# Designing an antibody Fv against FixK

The target is the transcriptional regulator FixK from Bacillota, possibly a single domain of it: MMSILAQKSLLLSSKIRHISKRTTREKLLSYLYEQASASQSTQFIIPFNRQELADYLCVDRSAMSNELSKLQQEGILSFHKSAFKLIEYKQHKN

The starting Fv, with heavy (H:) and light (L:) chains each numbered sequentially: VH: EVQLVESGGGLVQPGGSLRLSCAASGFSVSTHVMHWVRQAPGKGLEWVASIIVRDGLISYADSVKGRFTISADTSKNTAYLQMNSLRAEDTAVYYCARLRPGDSDSSSLSLVFAYWGQGTLVTVSS VL: DIQMTQSPSSLSASVGDRVTITCRASQSIGDDLAWYQQKPGKAPKLLIYSASTLQSGVPSRFSGSRSGTDFTLTISSLQPEDFATYYCQQDYNTIPYTFGQGTKVEIK

Computed backbone of the complex, before any changes:
């Protein structure tokens, strides 16, 4: 049984992990792979539109959109609206 | 344009090792996912390993996990597959591959291989 | 793992024939299927992705379709350069990617 304070602490802790990354790319990938882990799937729909995601990650919206396009061109992910498919991995960065 | 060239294949005894190289041109490996796919003689294709080079995120097929190591050297624009403890069933042509660029106009999500090298043959035999 | 089962394993056809190759997925994969052509001694060449979308530069005689978990590659009028082995590949799960065992199209 989780209290409202415990839930808010978990959400804040997750947000801090994402925004502590240096680059827009790092923030995006950290968030997206966390969503994949939570959904136990590399295909998922996020609960944000682009503006909401940019606000959540504390990044510039247009820079984030440019980075998403680059990630797709690089073959790391494919996306449409709020739907994402990622290249899966099973070993974390050492 | 985009070109992938594999090298390092050859004849090796069971239990031996080889390192395969995939020299890339027309793009930077540092901002791409590099893949190895193999094909045993007269057989189909089998995905082997992938590396998201910039982020250091790696995946292996169960059949090679613990024996093969994928890596990249961004200064040489080259991906590698170190193959240890080789078995007869590892005999195959090994291809380096890269995905087609994404298309934001499609509602269908795809992660499929549009770029392949010519392959390098690895033969594991006594 | 998602298994991809192709049929037939081989077929013989004449130039001009309509050729149909099928691929069945062991589970629902939506439209997450690609078709590749491979000639002896060459790397695979992507023909179709997302079940029915032609890759750039691929002749329009190639088409793909889906019915449930059954996928079809059709060559409307077989040409001499189309004698090859064809593979399907699912990209619903990328670990592992899985391929069909191939269908060899031979000259009659």
């Amino acid at each position: 049984m989780m209290s409202i304070l415990a839930q808010k602490s978990l959400l804040l802790s997750s947000k801090i992990r994402h925004i502590s990354k240096r680059t827009t790319r790092e923030k995006l990938l950290s968030y997206l792979y966390e969503q994949a882990s939570a959904s136990q799937s590399t295909q998922f729909i996020i609960p944000f539109n682009r503006q909401e995601l940019a606000d959540y990650l504390c990044v510039d919206r247009s820079a984030m959109s440019n980075e998403l396009s680059k990630l797709q061109q690089e073959g790391i992910l494919s996306f449409h609206k709020s739907a994402f498919k990622l290249i899966e991995y099973k070993q974390h960065k050492n | 344009e985009v070109q992938l060239v594999e090298s390092g294949g050859g004849l090796v005894q069971p239990g031996g090792s080889l390192r395969l190289s995939c020299a890339a041109s027309g793009f930077s490996v540092s901002t791409h996912v590099m893949h190895w796919v193999r094909q045993a003689p007269g057989k189909g294709l089998e995905w082997v390993a992938s590396i998201i080079v910039r982020d250091g995120l790696i995946s292996y097929a169960d059949s090679v996990k613990g024996r093969f190591t994928i890596s990249a050297d961004t200064s040489k624009n080259t991906a590698y597959l170190q193959m240890n403890s080789l078995r007869a069933e590892d005999t195959a042509v090994y291809y380096c591959a890269r995905l087609r660029p994404g298309d934001s106009d499609s509602s269908s999500l795809s992660l499929v291989f549009a770029y392949w090298g010519q392959g390098t043959l690895v033969t594991v035999s006594s | 793992d998602i298994q991809m089962t192709q049929s037939p394993s081989s077929l013989s056809a004449s130039v001009g024939d309509r050729v149909t190759i099928t691929c069945r997925a062991s589970q629902s994969i939506g439209d997450d299927l690609a078709w590749y052509q491979q000639k002896p001694g060459k790397a695979p060449k992507l023909l179709i992705y997302s079940a029915s979308t032609l890759q750039s530069g691929v002749p329009s005689r190639f088409s793909g379709s889906r019915s449930g978990t059954d996928f079809t590659l059709t060559i409307s009028s077989l040409q001499p350069e189309d004698f090859a082995t064809y593979y399907c590949q699912q990209d619903y799960n990328t670990i592992p990617y899985t391929f069909g065992q191939g269908t060899k199209v031979e000259i009659k």

All structures and binding changes here are computed predictions, not measurements.

Design 1. The swaps are H:D55V, H:L57M and L:D32Y. In CDR-H2, H:Asp55 forms a salt bridge with the target's Arg25 and H:Leu57 rests on Tyr89 (unprefixed residues are always the target's). In CDR-L1, L:Asp32 bonds with Gln43 and pairs with Lys85. The variant is predicted to be affinity-lowering, so the starting Fv remains the baseline. No reliable complex emerges. Removing acidic partners from Arg25 and Lys85 together is a plausible cause.

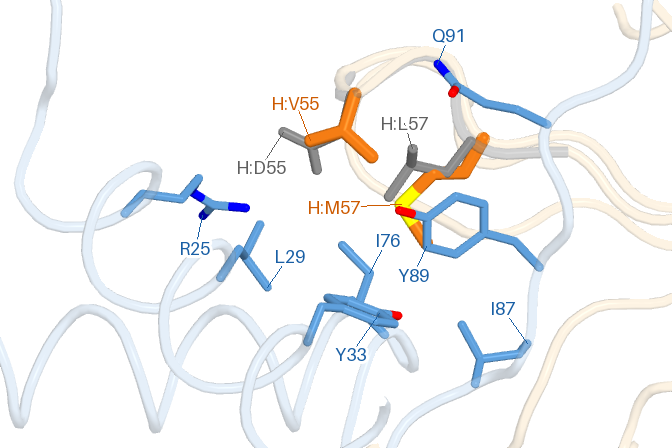
H:L57M and H:D55V near Arg25, Leu29 and Tyr89, with old side chains in gray, new ones in orange and target residues in blue. Dashes in these pictures mark polar contacts in a single prediction; the text goes by what most predictions agree on, which may be fewer bonds.

Design 2. H:S104G removes a CDR-H3 side chain that only grazes Gln72 and His80. The H:S104G variant is expected to gain affinity, and it becomes the baseline. The glycine makes no lasting contact. Elsewhere, H:Ile52 reaches Ile87 and H:Leu57 reaches Gln91, while H:Leu99 lets go of Ile87. Glycine's backbone freedom may let the loops settle more comfortably.

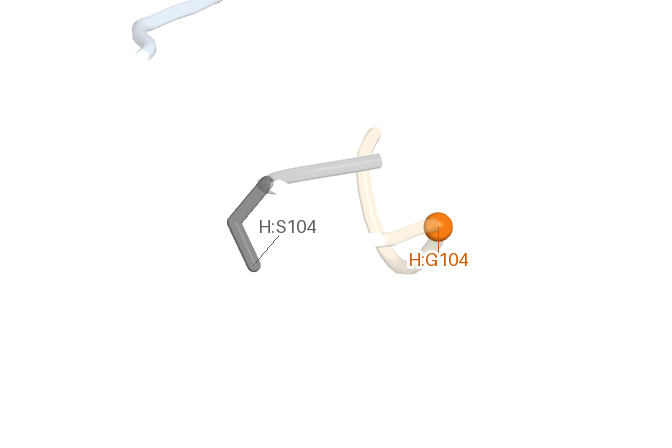
H:S104G, with no target residue close enough to be drawn.

Design 3. This one combines H:I58S, H:L99R and L:I95T. H:Ile58 brushes His92, H:Leu99 in CDR-H3 lies against Gly75, and L:Ile95 in CDR-L3 leans on Glu88. Under these swaps, predicted binding is much worse. The model cannot place the Fv with confidence. A long, charged arginine may fit poorly against the backbone at Gly75, though the other swaps could share the blame.

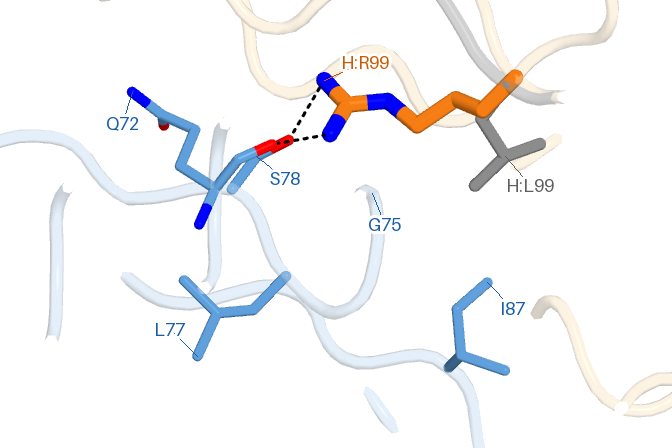
H:L99R beside Gly75, Leu77 and Ile87.

Design 4. Next come H:H32Y, H:R54H and H:D103W. H:His32 in CDR-H1 touches Glu74. H:Arg54 forms a salt bridge with that same helix residue while lying against the like-charged Arg25, and H:Asp103 has no regular partner. The variant is predicted to be strongly affinity-lowering. Its position on the target is unresolved. Histidine is shorter than arginine and mostly neutral, so it probably gives up the salt bridge, and tyrosine may crowd the same spot.

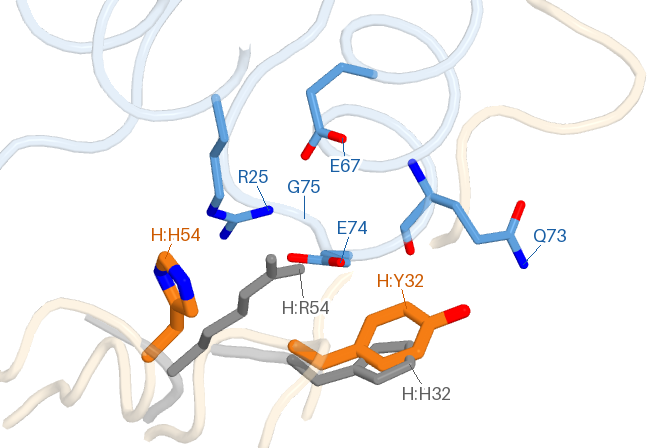
H:R54H and H:H32Y near Arg25, Gln73 and Glu74.

Design 5. The swaps are H:S106N, H:L109W and L:D91E. The backbone of H:Ser106 hydrogen-bonds to His80, and H:Leu109 nestles among the strand residues Ser78, Phe79, Ala83, Phe84 and Lys85. L:Asp91 holds Lys85 through both a backbone hydrogen bond and a salt bridge. This variant is expected to lose a great deal of affinity. No dependable binding mode appears. Tryptophan may overfill the leucine's niche, and glutamate keeps the charge but may carry it too far out.

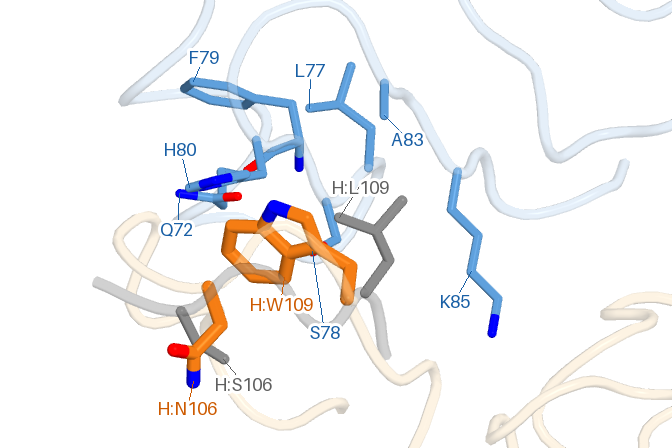
H:L109W and H:S106N near Ser78, Phe79, His80 and Lys85.

Design 6. Here we have H:I52Q, H:L99K and L:I95M. H:Ile52 in CDR-H2 contacts Ile76 and Ile87, H:Leu99 covers Gly75, and L:Ile95 meets Glu88. With these swaps, modelled binding is far poorer, and there is no trustworthy structure to inspect. As in design 3, a positive charge replaces H:Leu99 near nonpolar target loops, which could be costly. Both designs also change L:95, so the cause stays open.

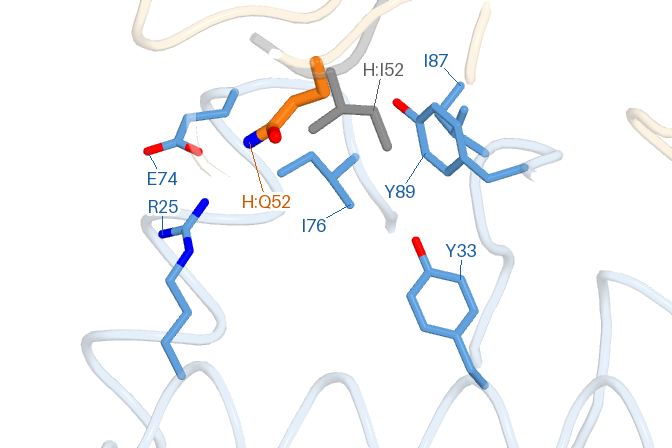
H:I52Q near Ile76, Ile87 and Tyr89.

Design 7. The swaps are H:I52S, H:D105G and L:I95N. H:Ile52 sits against Ile76 and Ile87, H:Asp105 in CDR-H3 skims His80, and L:Ile95 rests on Glu88. The variant is predicted to be strongly affinity-enhancing, and all three swaps join H:S104G in the baseline. H:Ser52 only brushes Ile76 and Tyr89, and H:Gly105 has no steady partner. L:Asn95 keeps the contact with Glu88 and adds a hydrogen bond to it from its own backbone. H:His32 now bonds to the backbone of Gln73, H:Asp55 reaches Leu29 and H:Leu109 reaches His80, while H:Leu111 loses Leu86. Smaller side chains and a more flexible loop may let the Fv seat better, but no swap can be credited alone.

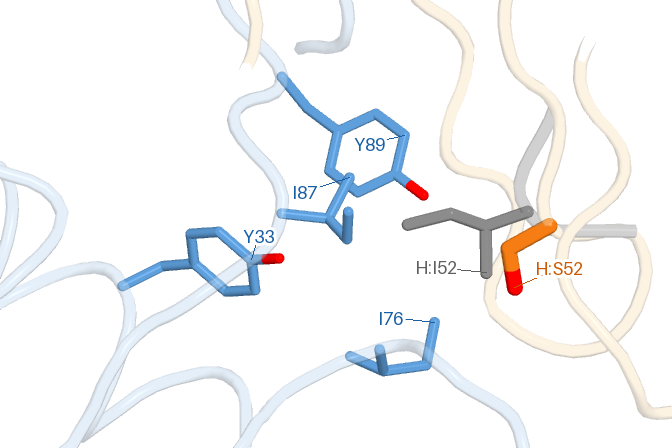
H:I52S near Tyr33, Ile76, Ile87 and Tyr89.

Design 8. This design carries H:H35N, H:L57G and L:D91E. H:His35 is at the edge of Ile87, H:Leu57 now lies among Tyr33, Tyr89 and His92, and L:Asp91 grips Lys85. The variant is expected to lose much of its affinity. The model finds no convincing placement. Glycine leaves nothing to fill the space between those aromatic rings, and the longer acid at L:91 is again a suspect.

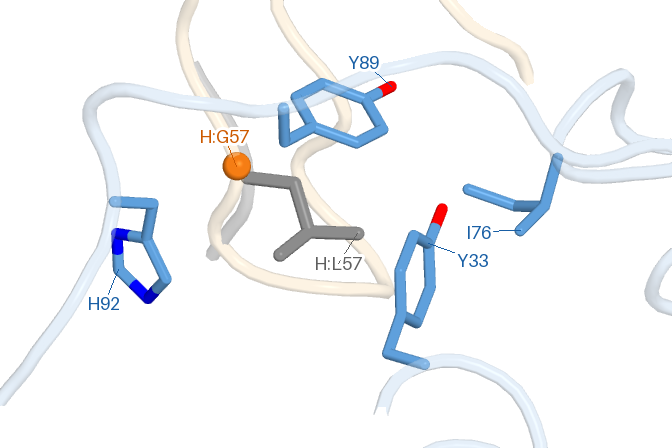
H:L57G among Tyr33, Ile76, Tyr89 and His92.

Design 9. The swaps are H:H35F, H:P101S and L:T94Y. H:His35 and H:Pro101 make glancing contact with Ile87 and Gln73, respectively. L:Thr94 sits against Ile87 and hydrogen-bonds to the backbone of Glu88. Under this combination, predicted binding is much weaker, with no well-defined complex. Tyrosine's hydroxyl lies much farther out than threonine's and probably cannot make the same bond. Losing the proline may also loosen CDR-H3.

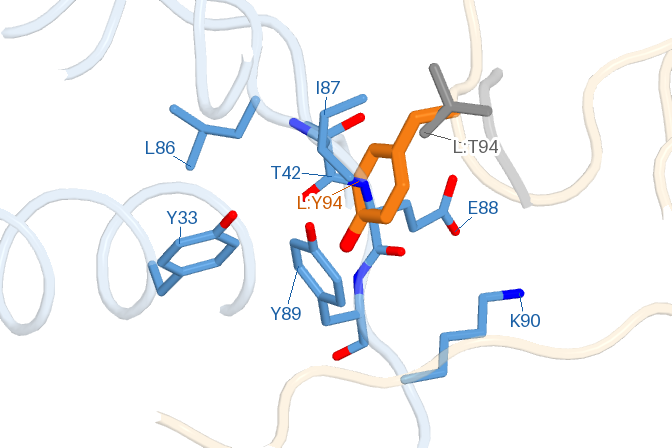
L:T94Y beside Ile87, Glu88 and Tyr89.

Design 10. Next are H:S107P, L:N93T and L:N95I, the last restoring the starting residue. H:Ser107 touches His80, L:Asn93 grazes Glu88, and L:Asn95 both contacts and bonds to Glu88. The variant is predicted to be sharply affinity-lowering. Its binding mode is uncertain. Isoleucine did not make that hydrogen bond in earlier baselines, and proline could distort CDR-H3, but the effects cannot be separated here.

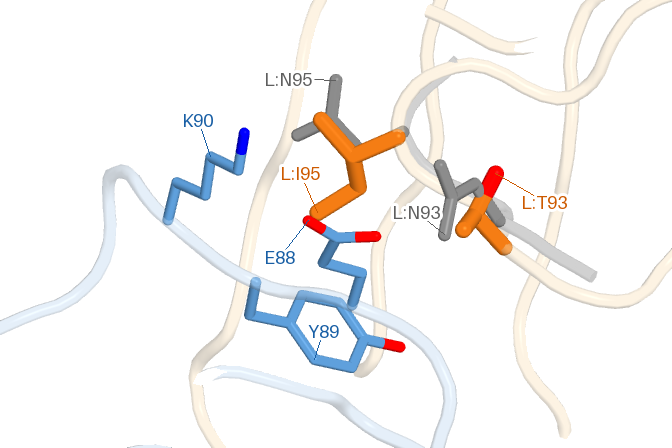
L:N95I and L:N93T near Glu88, Tyr89 and Lys90.

Design 11. This one brings H:D55W, H:G56S and L:Y92Q. H:Asp55 pairs with Arg25 and touches Leu29, H:Gly56 just reaches His92, and L:Tyr92 lies against Gln43 and bonds to it through its backbone. The variant is expected to shed a lot of affinity. The Fv is not reliably docked. Like the valine in design 1, tryptophan cannot balance the charge of Arg25, and glutamine offers Gln43 no flat ring to rest against.

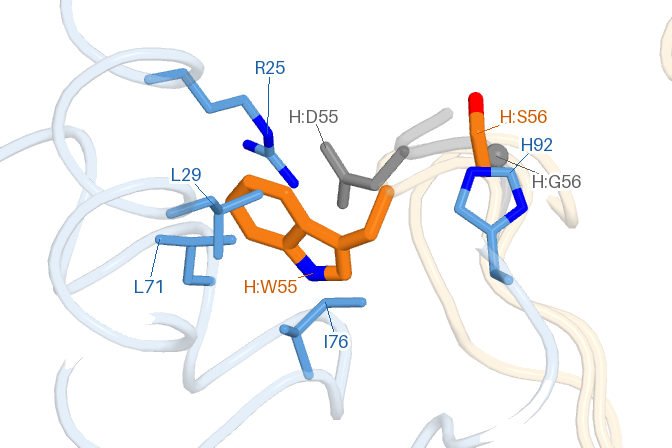
H:D55W and H:G56S near Arg25, Leu29 and His92.

Design 12. L:N93T is tried alone, at a CDR-L3 position that only brushes Glu88. Under L:N93T, predicted binding is far worse. The threonine has no stable contact, and the Fv moves on the target. The H:His32 bond to Gln73, the L:Tyr92 bond to Gln43 and the H:Leu111 contact with Ile87 all disappear. Asparagine's slight contact does not explain so large an effect; perhaps it supports a loop shape that branched threonine disfavors. This swap alone could account for design 10.

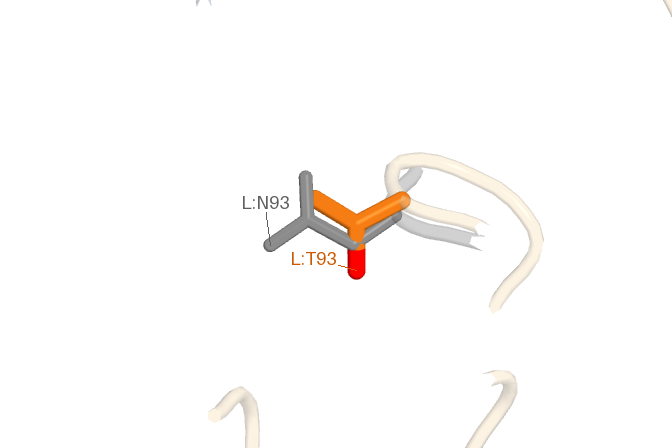
L:N93T, with no target residue near enough to show.

Design 13. The swaps are H:T31I, H:L57R and L:N95S. H:Thr31 in CDR-H1 touches Glu74, H:Leu57 sits among Tyr33, Tyr89 and His92, and L:Asn95 bonds to Glu88. The variant is predicted to be heavily affinity-lowering. The Fv changes position. H:Ile31 still meets Glu74, but H:Arg57 keeps only Tyr33, and L:Ser95 leaves Glu88 to graze Thr42. H:His32 and L:Thr94 lose their bonds to the target's backbone. The hold on the Glu88–Tyr89 loop seems to weaken from both chains at once.

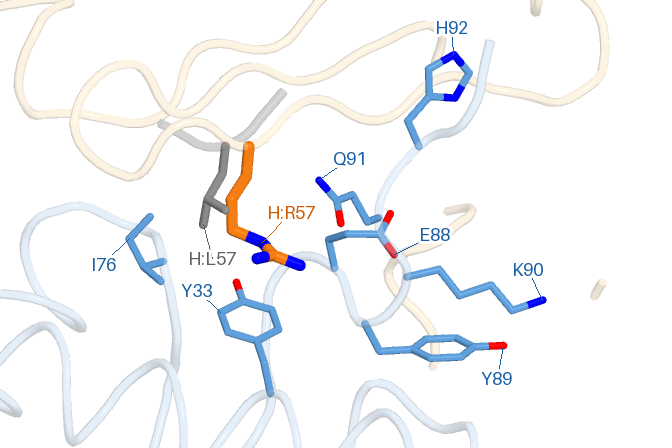
H:L57R near Tyr33, Tyr89 and His92.

Design 14. Here the swaps are H:R54N, H:D55G and H:L111K. H:Arg54 and H:Asp55 form salt bridges with Glu74 and Arg25, respectively, while H:Leu111 in CDR-H3 fits against Leu77, Lys85 and Ile87. This variant is expected to lose affinity by a wide margin. No credible arrangement is found. Both CDR-H2 charges are gone, and the new lysine would face nonpolar side chains and the like-charged Lys85. Any of these could be responsible.

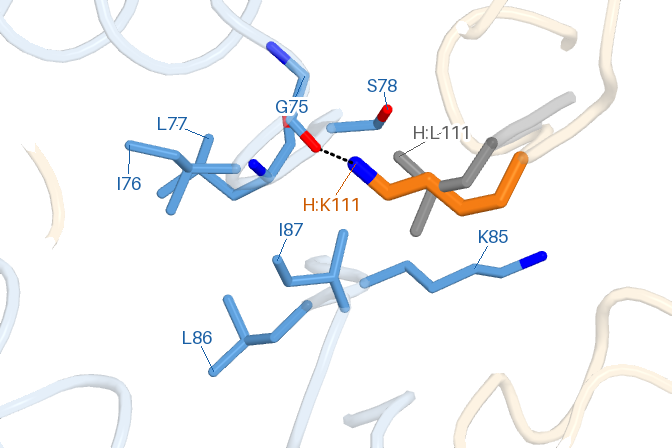
H:L111K near Leu77, Lys85 and Ile87.

Design 15. L:N95P replaces the asparagine that rests on Glu88 and bonds to it through its backbone. Under L:N95P, computed binding is much worse. Proline still touches Glu88, but the hydrogen bond is gone, as are the neighboring bond from L:Thr94 and the H:Leu57 contact with Tyr89. Proline has no backbone NH to donate, which likely matters. Isoleucine and serine have one and still miss the bond, so asparagine may also favor the backbone shape needed to make it.

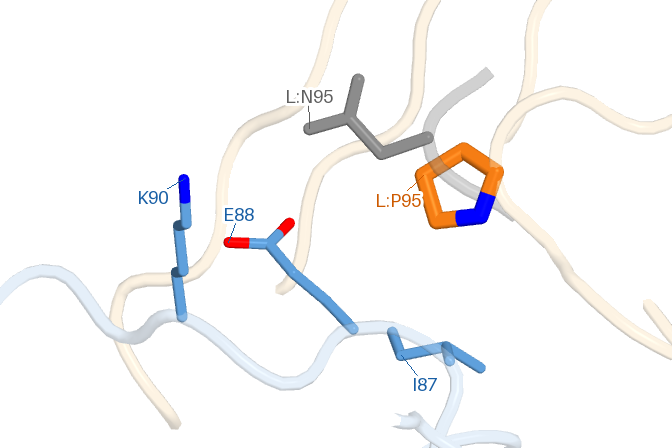
L:N95P beside Ile87, Glu88 and Lys90.

Design 16. H:L109D changes the leucine that contacts Ser78, Phe79, His80, Ala83, Phe84 and Lys85, and whose backbone bonds to Lys85. Variant H:L109D is predicted to be severely affinity-lowering. This swap alone leaves the model without a reliable complex. Aspartate likely loses the nonpolar packing and is costly to strip of water, even with Lys85 nearby. The tryptophan in design 5 hints that size matters here too.

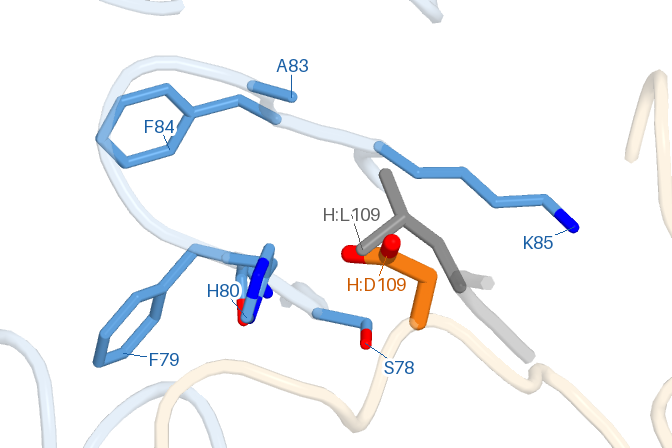
H:L109D among Ser78, Phe79, His80, Ala83, Phe84 and Lys85.

Design 17. The swaps are H:G104S, H:S107P and L:D91Y. H:Gly104 lightly touches Gln72, Phe79 and His80, H:Ser107 rests on His80, and L:Asp91 pairs with Lys85. The variant is expected to lose substantial affinity. Its placement is again unclear. Tyrosine cannot form the salt bridge, and the heavy-chain swaps undo design 2 and probably stiffen CDR-H3.

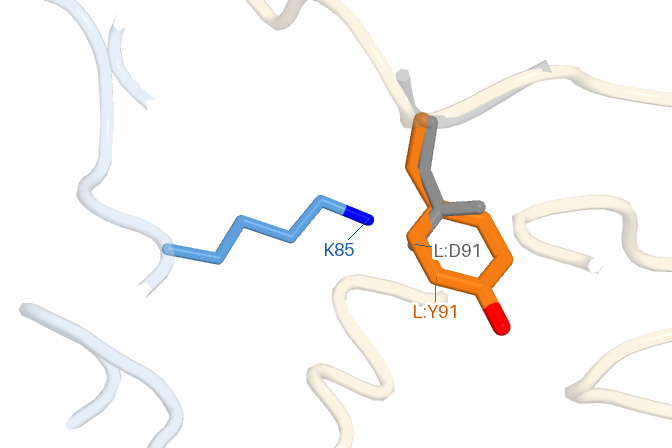
L:D91Y beside Lys85.

The best overall is design 7, carrying H:I52S, H:S104G, H:D105G and L:I95N. It is predicted to bind far better than the starting Fv, though its modelled interface is only moderately confident.

Its sequence is: VH: EVQLVESGGGLVQPGGSLRLSCAASGFSVSTHVMHWVRQAPGKGLEWVASISVRDGLISYADSVKGRFTISADTSKNTAYLQMNSLRAEDTAVYYCARLRPGDGGSSSLSLVFAYWGQGTLVTVSS VL: DIQMTQSPSSLSASVGDRVTITCRASQSIGDDLAWYQQKPGKAPKLLIYSASTLQSGVPSRFSGSRSGTDFTLTISSLQPEDFATYYCQQDYNTNPYTFGQGTKVEIK

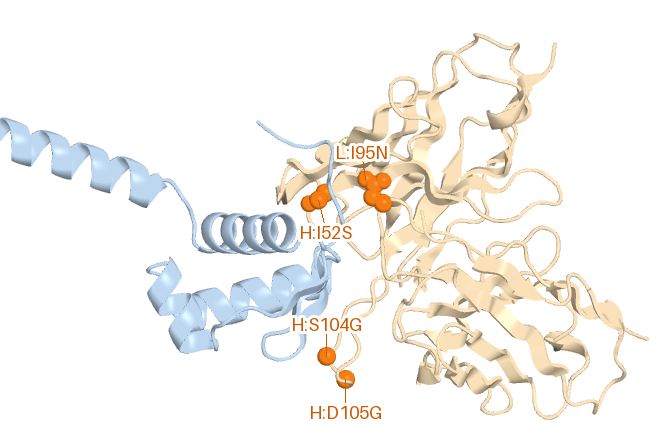
The final complex, with the target in pale blue, the binder in pale orange and side chains that differ from the start as orange spheres.

So what does FixK want from a binder? The predictions favor leucine-sized nonpolar side chains on its strands and loops: H:Leu109 against Ser78–His80 and Ala83–Lys85, H:Leu111 against Leu77 and Ile87, H:Leu99 over Gly75, and H:Leu57 among the aromatic rings. Around these they favor matched charges, with L:Asp32 and L:Asp91 at Lys85, H:Asp55 at Arg25 and H:Arg54 at Glu74. Hydrogen bonds complete the modelled grip: L:Thr94 and L:Asn95 at Glu88, L:Tyr92 at Gln43, and H:His32 and H:Val33 at the backbone of Gln73 and Glu74. Small residues are favored at H:104 and, as part of a combination, at H:52 and H:105.

The predictions most clearly disfavor aspartate at H:109, proline at L:95 and threonine at L:93, each tested alone. Combined swaps also caution against charging the other leucine sites, removing salt bridges or adding bulky rings at close contacts, though the cost of each change is less certain.